# Substitutions in a minibinder against a cyanobacterial CHAP domain protein

The starting design is a 70-residue minibinder set against a CHAP domain-containing protein from Cyanobacteriota.

Target: MTESYEEKRALLAKVALQEGQLKLRGDENKAGLEIEKYLNVFRNAFNRIDSTTKYSDKTIGFDWCCAFVYYCCLQAGFSFPVKPIASHRSTLGIVRVWYDWASLPENQFYYSANTAGFKALPGDIVLFNCLLENVELDHIGIVVDVKSQGVVSAEGNVMNQSGIFYRHGGKNIQGYIRLSKF

Starting design: MSDDMELIKDDDGEYAVRFRREDDDDYTAIKLDLDKKEIARIVAERKAATEGMTPEERMESFMEYLRKRR

The binder's third strand pairs with the target strand running from I164 to H168. On one side, an acidic binder turn meets target K147, S148 and Q149. On the other, the binder's second helix lies across target V158, M159 and F165 and reaches toward K23, R25 and E34.

All structures and effects described here come from computation, not measurement. Each design is compared with the template, the best design up to that point.

## D11E/D25K/M63F

Binder D11 hydrogen bonds to target S148 and Q149, the D25 backbone bonds to target H168, and helical M63 lies against target V158, M159, Q161 and F165. What happens with D11E/D25K/M63F?

The modelled interaction gets weaker. E11 and K25 keep similar bonds, but F63 loses the backbone hydrogen bond to target Q161, and binder M59 leaves target F165. A rigid ring may fit less well than methionine, though no substitution is isolated.

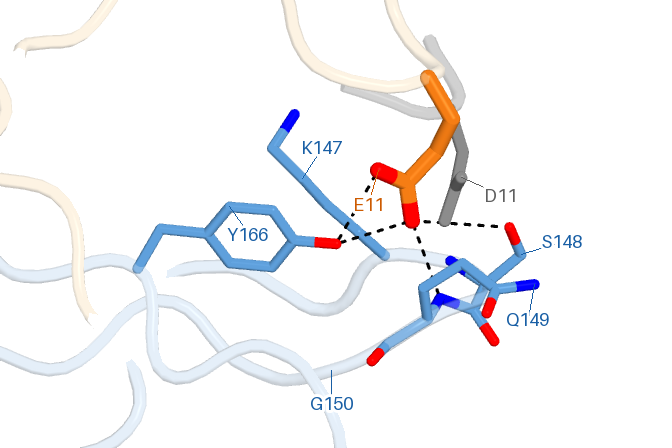
D11E near target K147, S148, Q149 and Y166, with the old side chain gray, the new one orange and target residues blue. Here and below, any dashes link polar atoms that lie close in one sampled model; the text goes by what most predictions agree on, which may be fewer bonds.

## D11E/A29L/L66A

Binder A29 pairs with the backbone of target Y166, and L66 rests on target K23. How does D11E/A29L/L66A fare, changing both along with the turn's D11?

Binding is predicted to be greatly impaired. L29 touches target Y166, but A66 loses K23, E11 loses Q149, and binder D10 separates from K147. The damage could come from any of these substitutions.

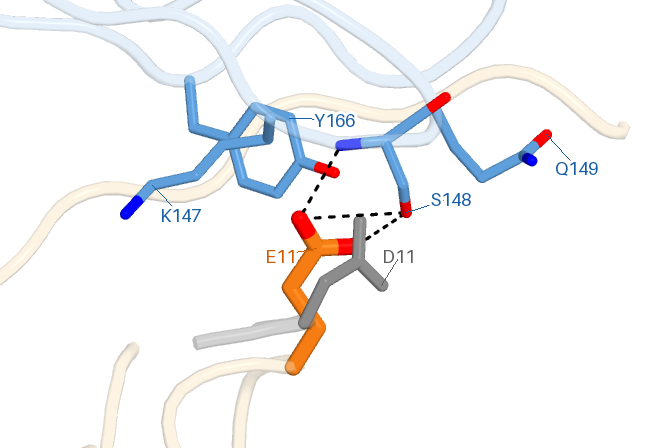
D11E beside target K147, S148, Q149 and Y166.

## R21S/M59F/E60K

Binder R21, in a loop, has no lasting target contact. In the helix, M59 touches target M159 and F165, while E60 touches M159 and forms a salt bridge with R25. What does R21S/M59F/E60K do?

The combination is computed to be favorable and becomes the template. F59 adds target V158 to its contacts, K60 keeps M159 without the salt bridge, and S21 stays clear. Fuller coverage of the hydrophobic patch may help, but the credit cannot be assigned.

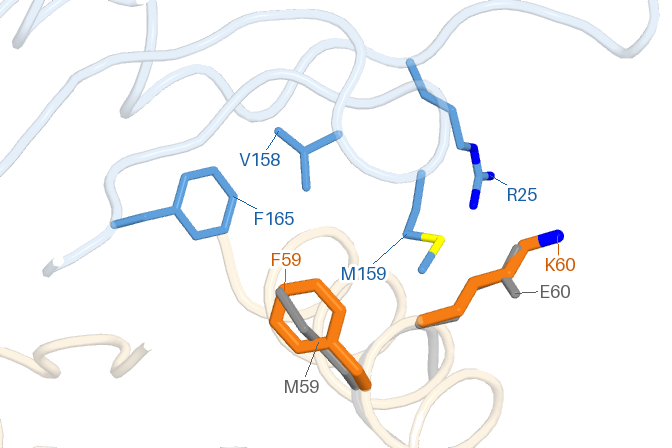
M59F and E60K with target R25, V158, M159 and F165.

## T28Y

On the paired strand, binder T28 sits against target F165 and hydrogen bonds to R167. What follows from T28Y?

The modelled interaction gets much weaker, and the binder can no longer be placed reliably. Tyrosine is probably too large here, and it lacks threonine's compact, strand-favoring branch.

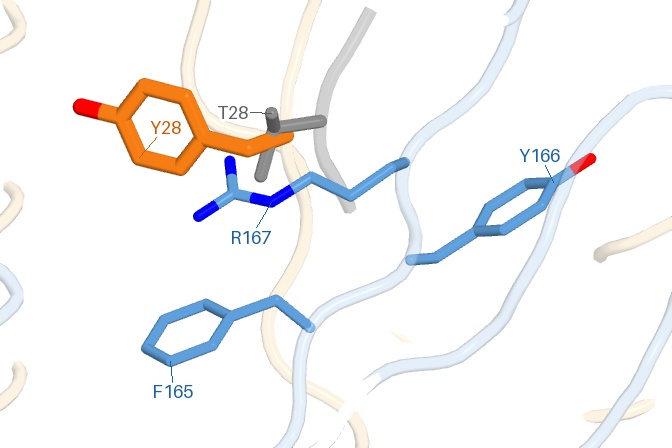
T28Y next to target F165, Y166 and R167.

## F59L

Binder F59 covers target V158, M159 and F165. Does the smaller side chain of F59L make a difference?

Predicted binding is about the same, and the template keeps F59. L59 touches only target M159, which suggests that the ring's extra contacts are dispensable.

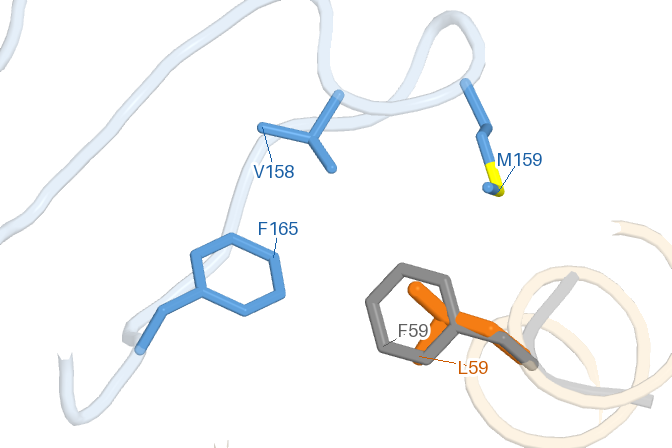
F59L at target V158, M159 and F165.

## K60R

Binder K60 leans on target M159. How does K60R, which keeps the charge, compare?

The modelled interaction is essentially unchanged, so K60 stays. R60 makes the same contact, plausibly because both residues offer methionine a long aliphatic stem.

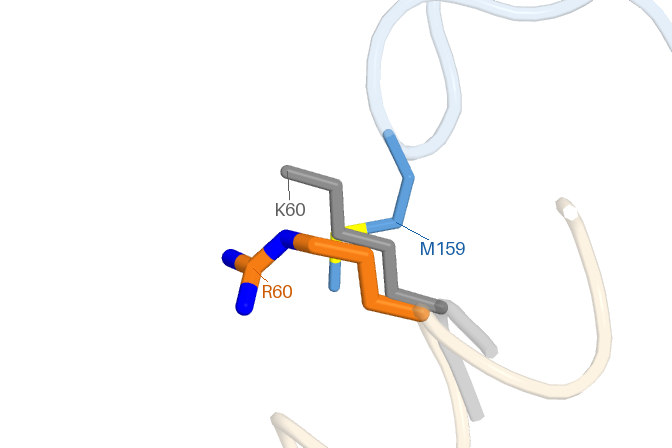
K60R beside target M159.

## D10R/D12T/F59L

Binder D10 and D12 form salt bridges with target K147, and F59 sits on the hydrophobic patch. What is the effect of D10R/D12T/F59L?

It is computed to be highly unfavorable, with no dependable binding arrangement. Since F59L alone is neutral, the turn substitutions are the likely cause: they remove the lysine's acidic partners and put a positive charge nearby.

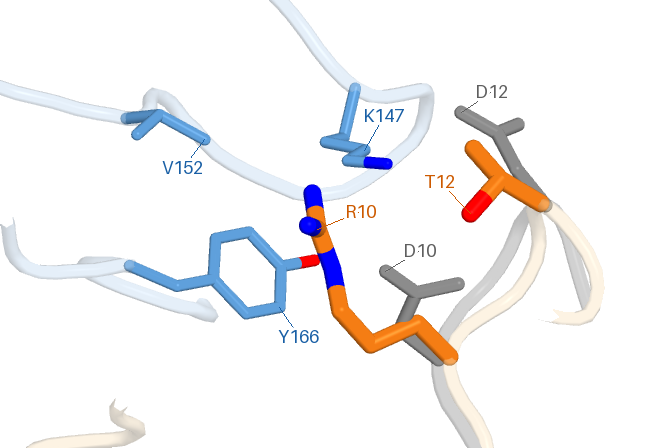
D10R and D12T, overlaid on the template's pose, with target K147, V152 and Y166.

## A29D

Binder A29 pairs with the backbone of target Y166 and touches its side chain. What does the added carboxylate of A29D do?

It is predicted to impair binding. D29 retains both contacts, but the binder shifts and its D10 loses target K147. The site may have little room beyond a methyl group.

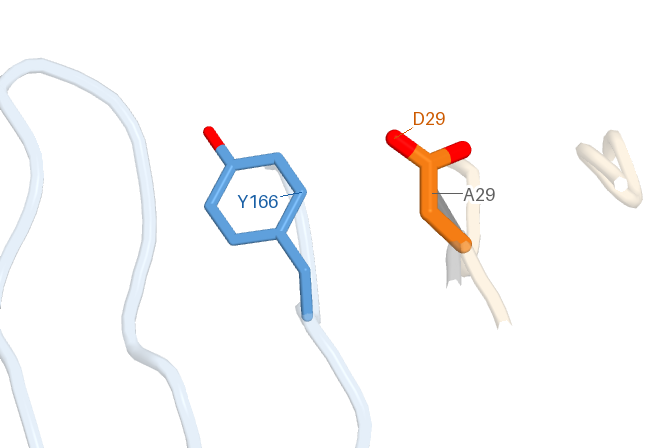
A29D against target Y166.

## F59Y

The ring of binder F59 meets target V158, M159 and F165. How much does the hydroxyl added by F59Y matter?

The modelled interaction weakens sharply. Y59 keeps only target M159, and binder D25 and R67 lose hydrogen bonds elsewhere. Leucine loses the same local contacts harmlessly, so the likelier problem is accommodating a polar tip in hydrophobic surroundings.

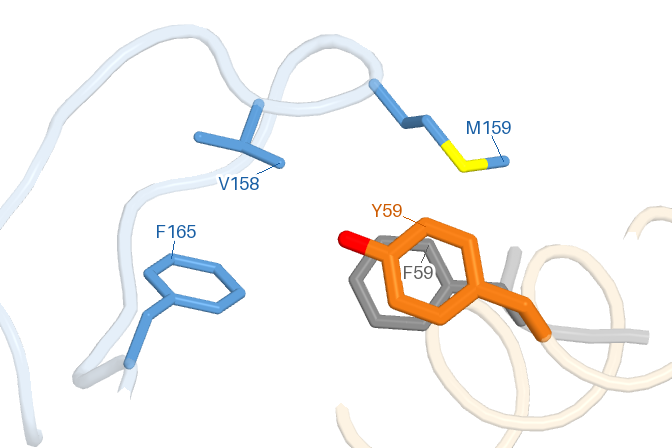
F59Y at target V158, M159 and F165.

## T28Q

Binder T28 touches target F165 while bonding to R167. What about T28Q, which is also polar but longer?

This substitution is computed to be unfavorable. Q28 still bonds to target R167 but leaves F165. Taken with T28Y, this suggests that threonine's compact shape matters as well as its hydrogen bond.

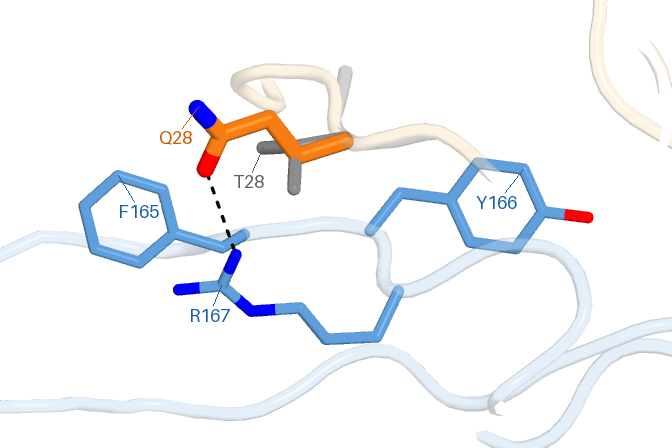
T28Q with target F165, Y166 and R167.

## Y27F/K31L/R67K

Binder Y27 lies against target Y166 and H168, and K31 sits near the like charge of target K147. Helical R67 forms a salt bridge with target E34 and bonds to the K23 backbone. How does Y27F/K31L/R67K fare?

Binding is predicted to suffer greatly. F27 loses target Y166, L31 finds V152, and K67 makes neither of arginine's polar links. Lysine's shorter reach may contribute, though its effect is not separated from the others.

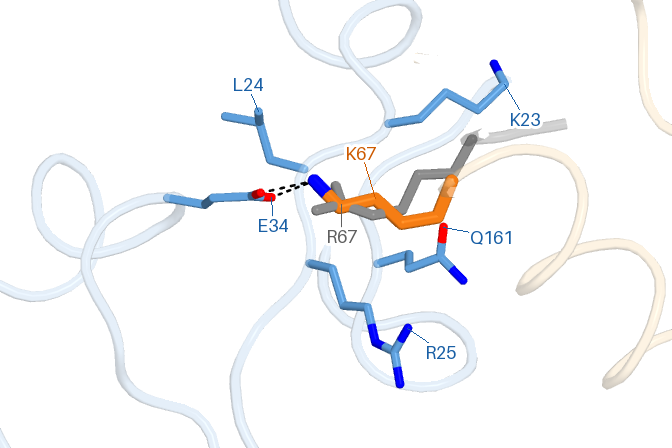
R67K among target K23, L24, R25, E34 and Q161.

## M63W

Binder M63 nestles among target V158, M159, Q161 and F165. What comes of enlarging it with M63W?

The modelled interaction becomes far weaker. W63 leaves target V158 and M159 for K23, S162 and G163, and, like F63 earlier, loses the backbone bond to Q161. Flexible methionine seems to fit where bulky rings do not.

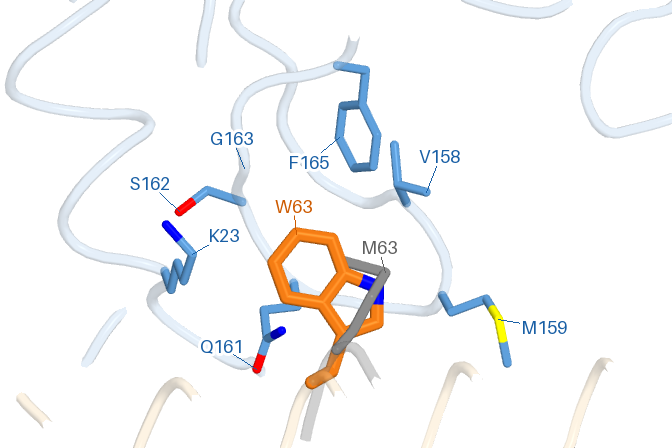
M63W with target K23, V158, M159, Q161, G163 and F165.

## D10E

Binder D10, on the first strand, forms a salt bridge with target K147. Does the extra methylene of D10E matter?

It is predicted to impair binding. E10 rests on target Y166 instead, and binder E14 also loses its bridge to K147. The placement of the charge appears to count.

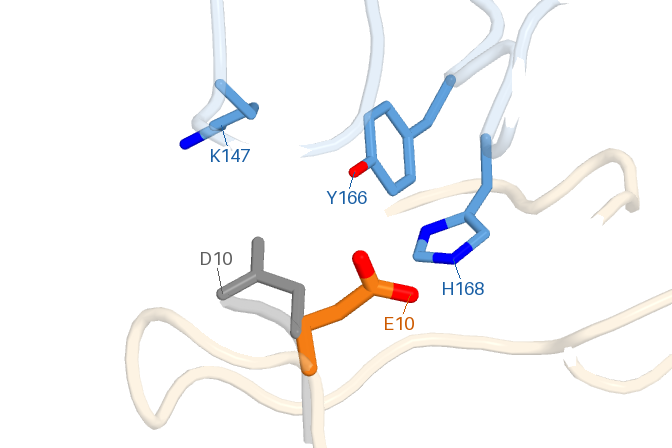
D10E near target K147, Y166 and H168.

## D12S

Binder D12 lies against target K147 and pairs with its charge. What happens with the neutral hydroxyl of D12S?

The result is computed to be strongly unfavorable. S12 still touches target K147 and hydrogen bonds to it, but this is evidently a poor replacement for a salt bridge.

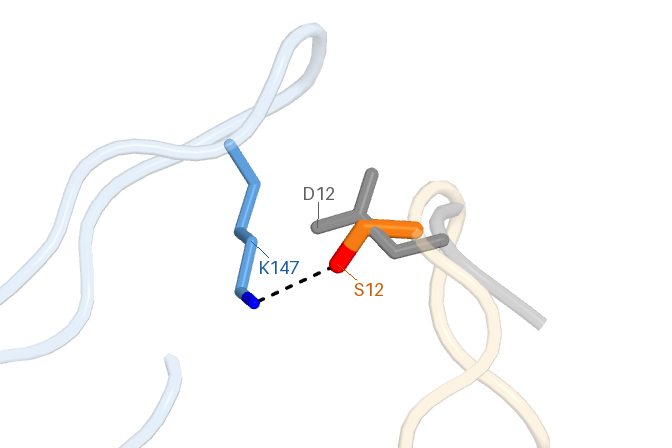
D12S beside target K147.

## A29V

Binder A29 faces target Y166 across the strand pairing. How does A29V, a residue common in strands, perform?

The modelled interaction gets much weaker. V29 keeps the local contacts, yet the binder shifts and its D10 loses target K147, as with A29D. A polar and a nonpolar replacement causing similar disruption points to size as the problem.

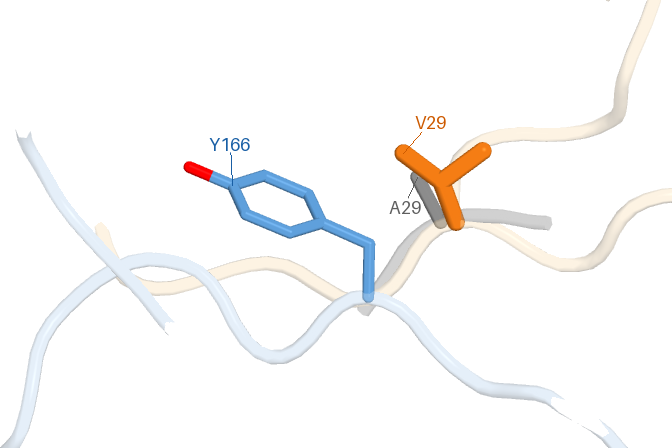
A29V against target Y166.

## D10E/F59H/R70K

Binder D10 pairs with target K147, F59 covers the hydrophobic patch, and terminal R70 bonds to the backbone of target L22. What does D10E/F59H/R70K do?

It is predicted to impair binding severely, leaving the binder's position uncertain. D10E is unfavorable alone, and a polar ring at 59 may add to the cost, as tyrosine suggests. The role of R70K is unresolved.

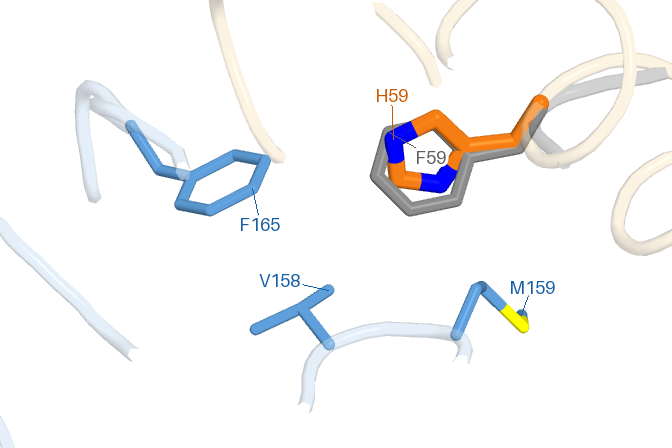
F59H, superimposed on the template's pose, with target V158, M159 and F165.

## E22N

Binder E22 lies in a loop without any persistent target contact. Does removing its charge with E22N matter?

The substitution is predicted to improve binding and joins the template. N22 makes no lasting contact either, while binder D12 takes over hydrogen bonding to target S148 from D11. The contacts do not clearly explain the gain.

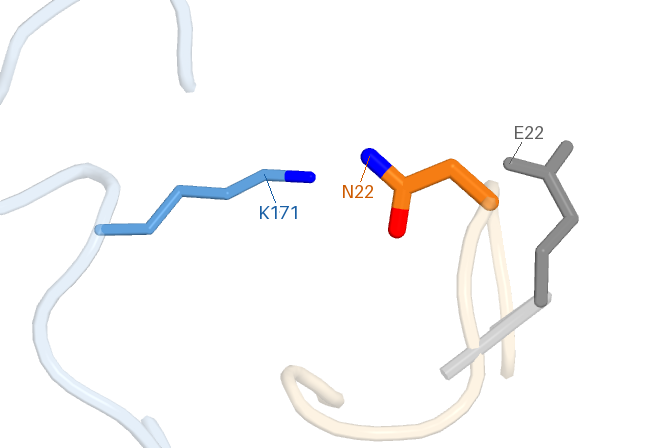
E22N with target K171.

## K31H

In the current template, binder K31, just past the paired strand, has no stable target contact. What follows from K31H?

The modelled interaction gets stronger, and the substitution is kept. H31 settles against target K147 and Y166. A mostly neutral ring probably packs here without the repulsion between neighboring lysines.

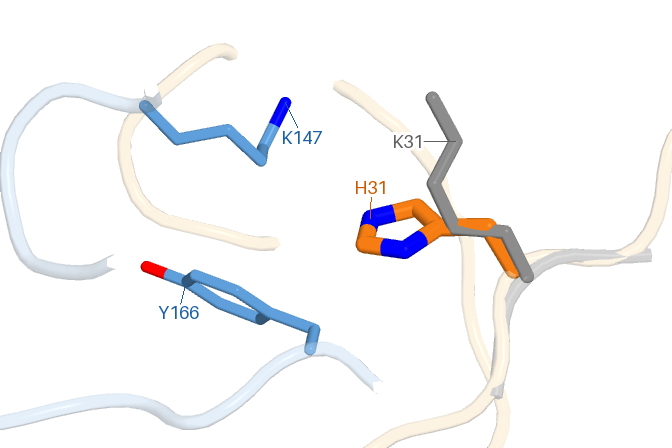
K31H beside target K147 and Y166.

## What the predictions favor

The best design overall carries R21S/E22N/K31H/M59F/E60K. It is predicted to bind far better than the starting design, with a confidently modelled interface.

Final design: MSDDMELIKDDDGEYAVRFRSNDDDDYTAIHLDLDKKEIARIVAERKAATEGMTPEERFKSFMEYLRKRR

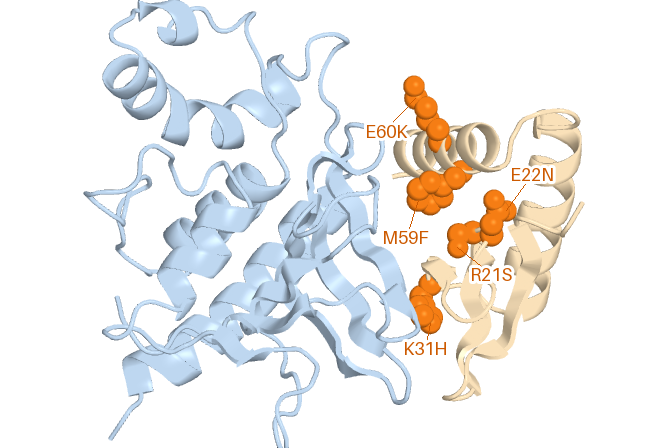
The final complex, with the target pale blue, the binder pale orange and side chains that differ from the start as orange spheres.

Along target Y166 to H168, the predictions favor backbone pairing through binder Y27 and A29, with compact threonine at 28 and alanine at 29. Every larger residue tried at 28 or 29 belongs to a poorer design.

Around target K147, they favor aspartates at binder positions 10 and 12 and histidine over lysine at 31. Avoid lengthening the acid at 10 or neutralizing the one at 12.

On target V158, M159 and F165, they favor a nonpolar residue at binder 59, either phenylalanine or leucine, and flexible methionine at 63. Lysine and arginine serve equally at 60, and asparagine is preferred to glutamate at 22, outside the direct contacts. Binder R67 is worth keeping for its links to target E34 and K23, although it is never changed alone. On the hydrophobic patch, avoid polar rings at 59 and bulky aromatics at 63.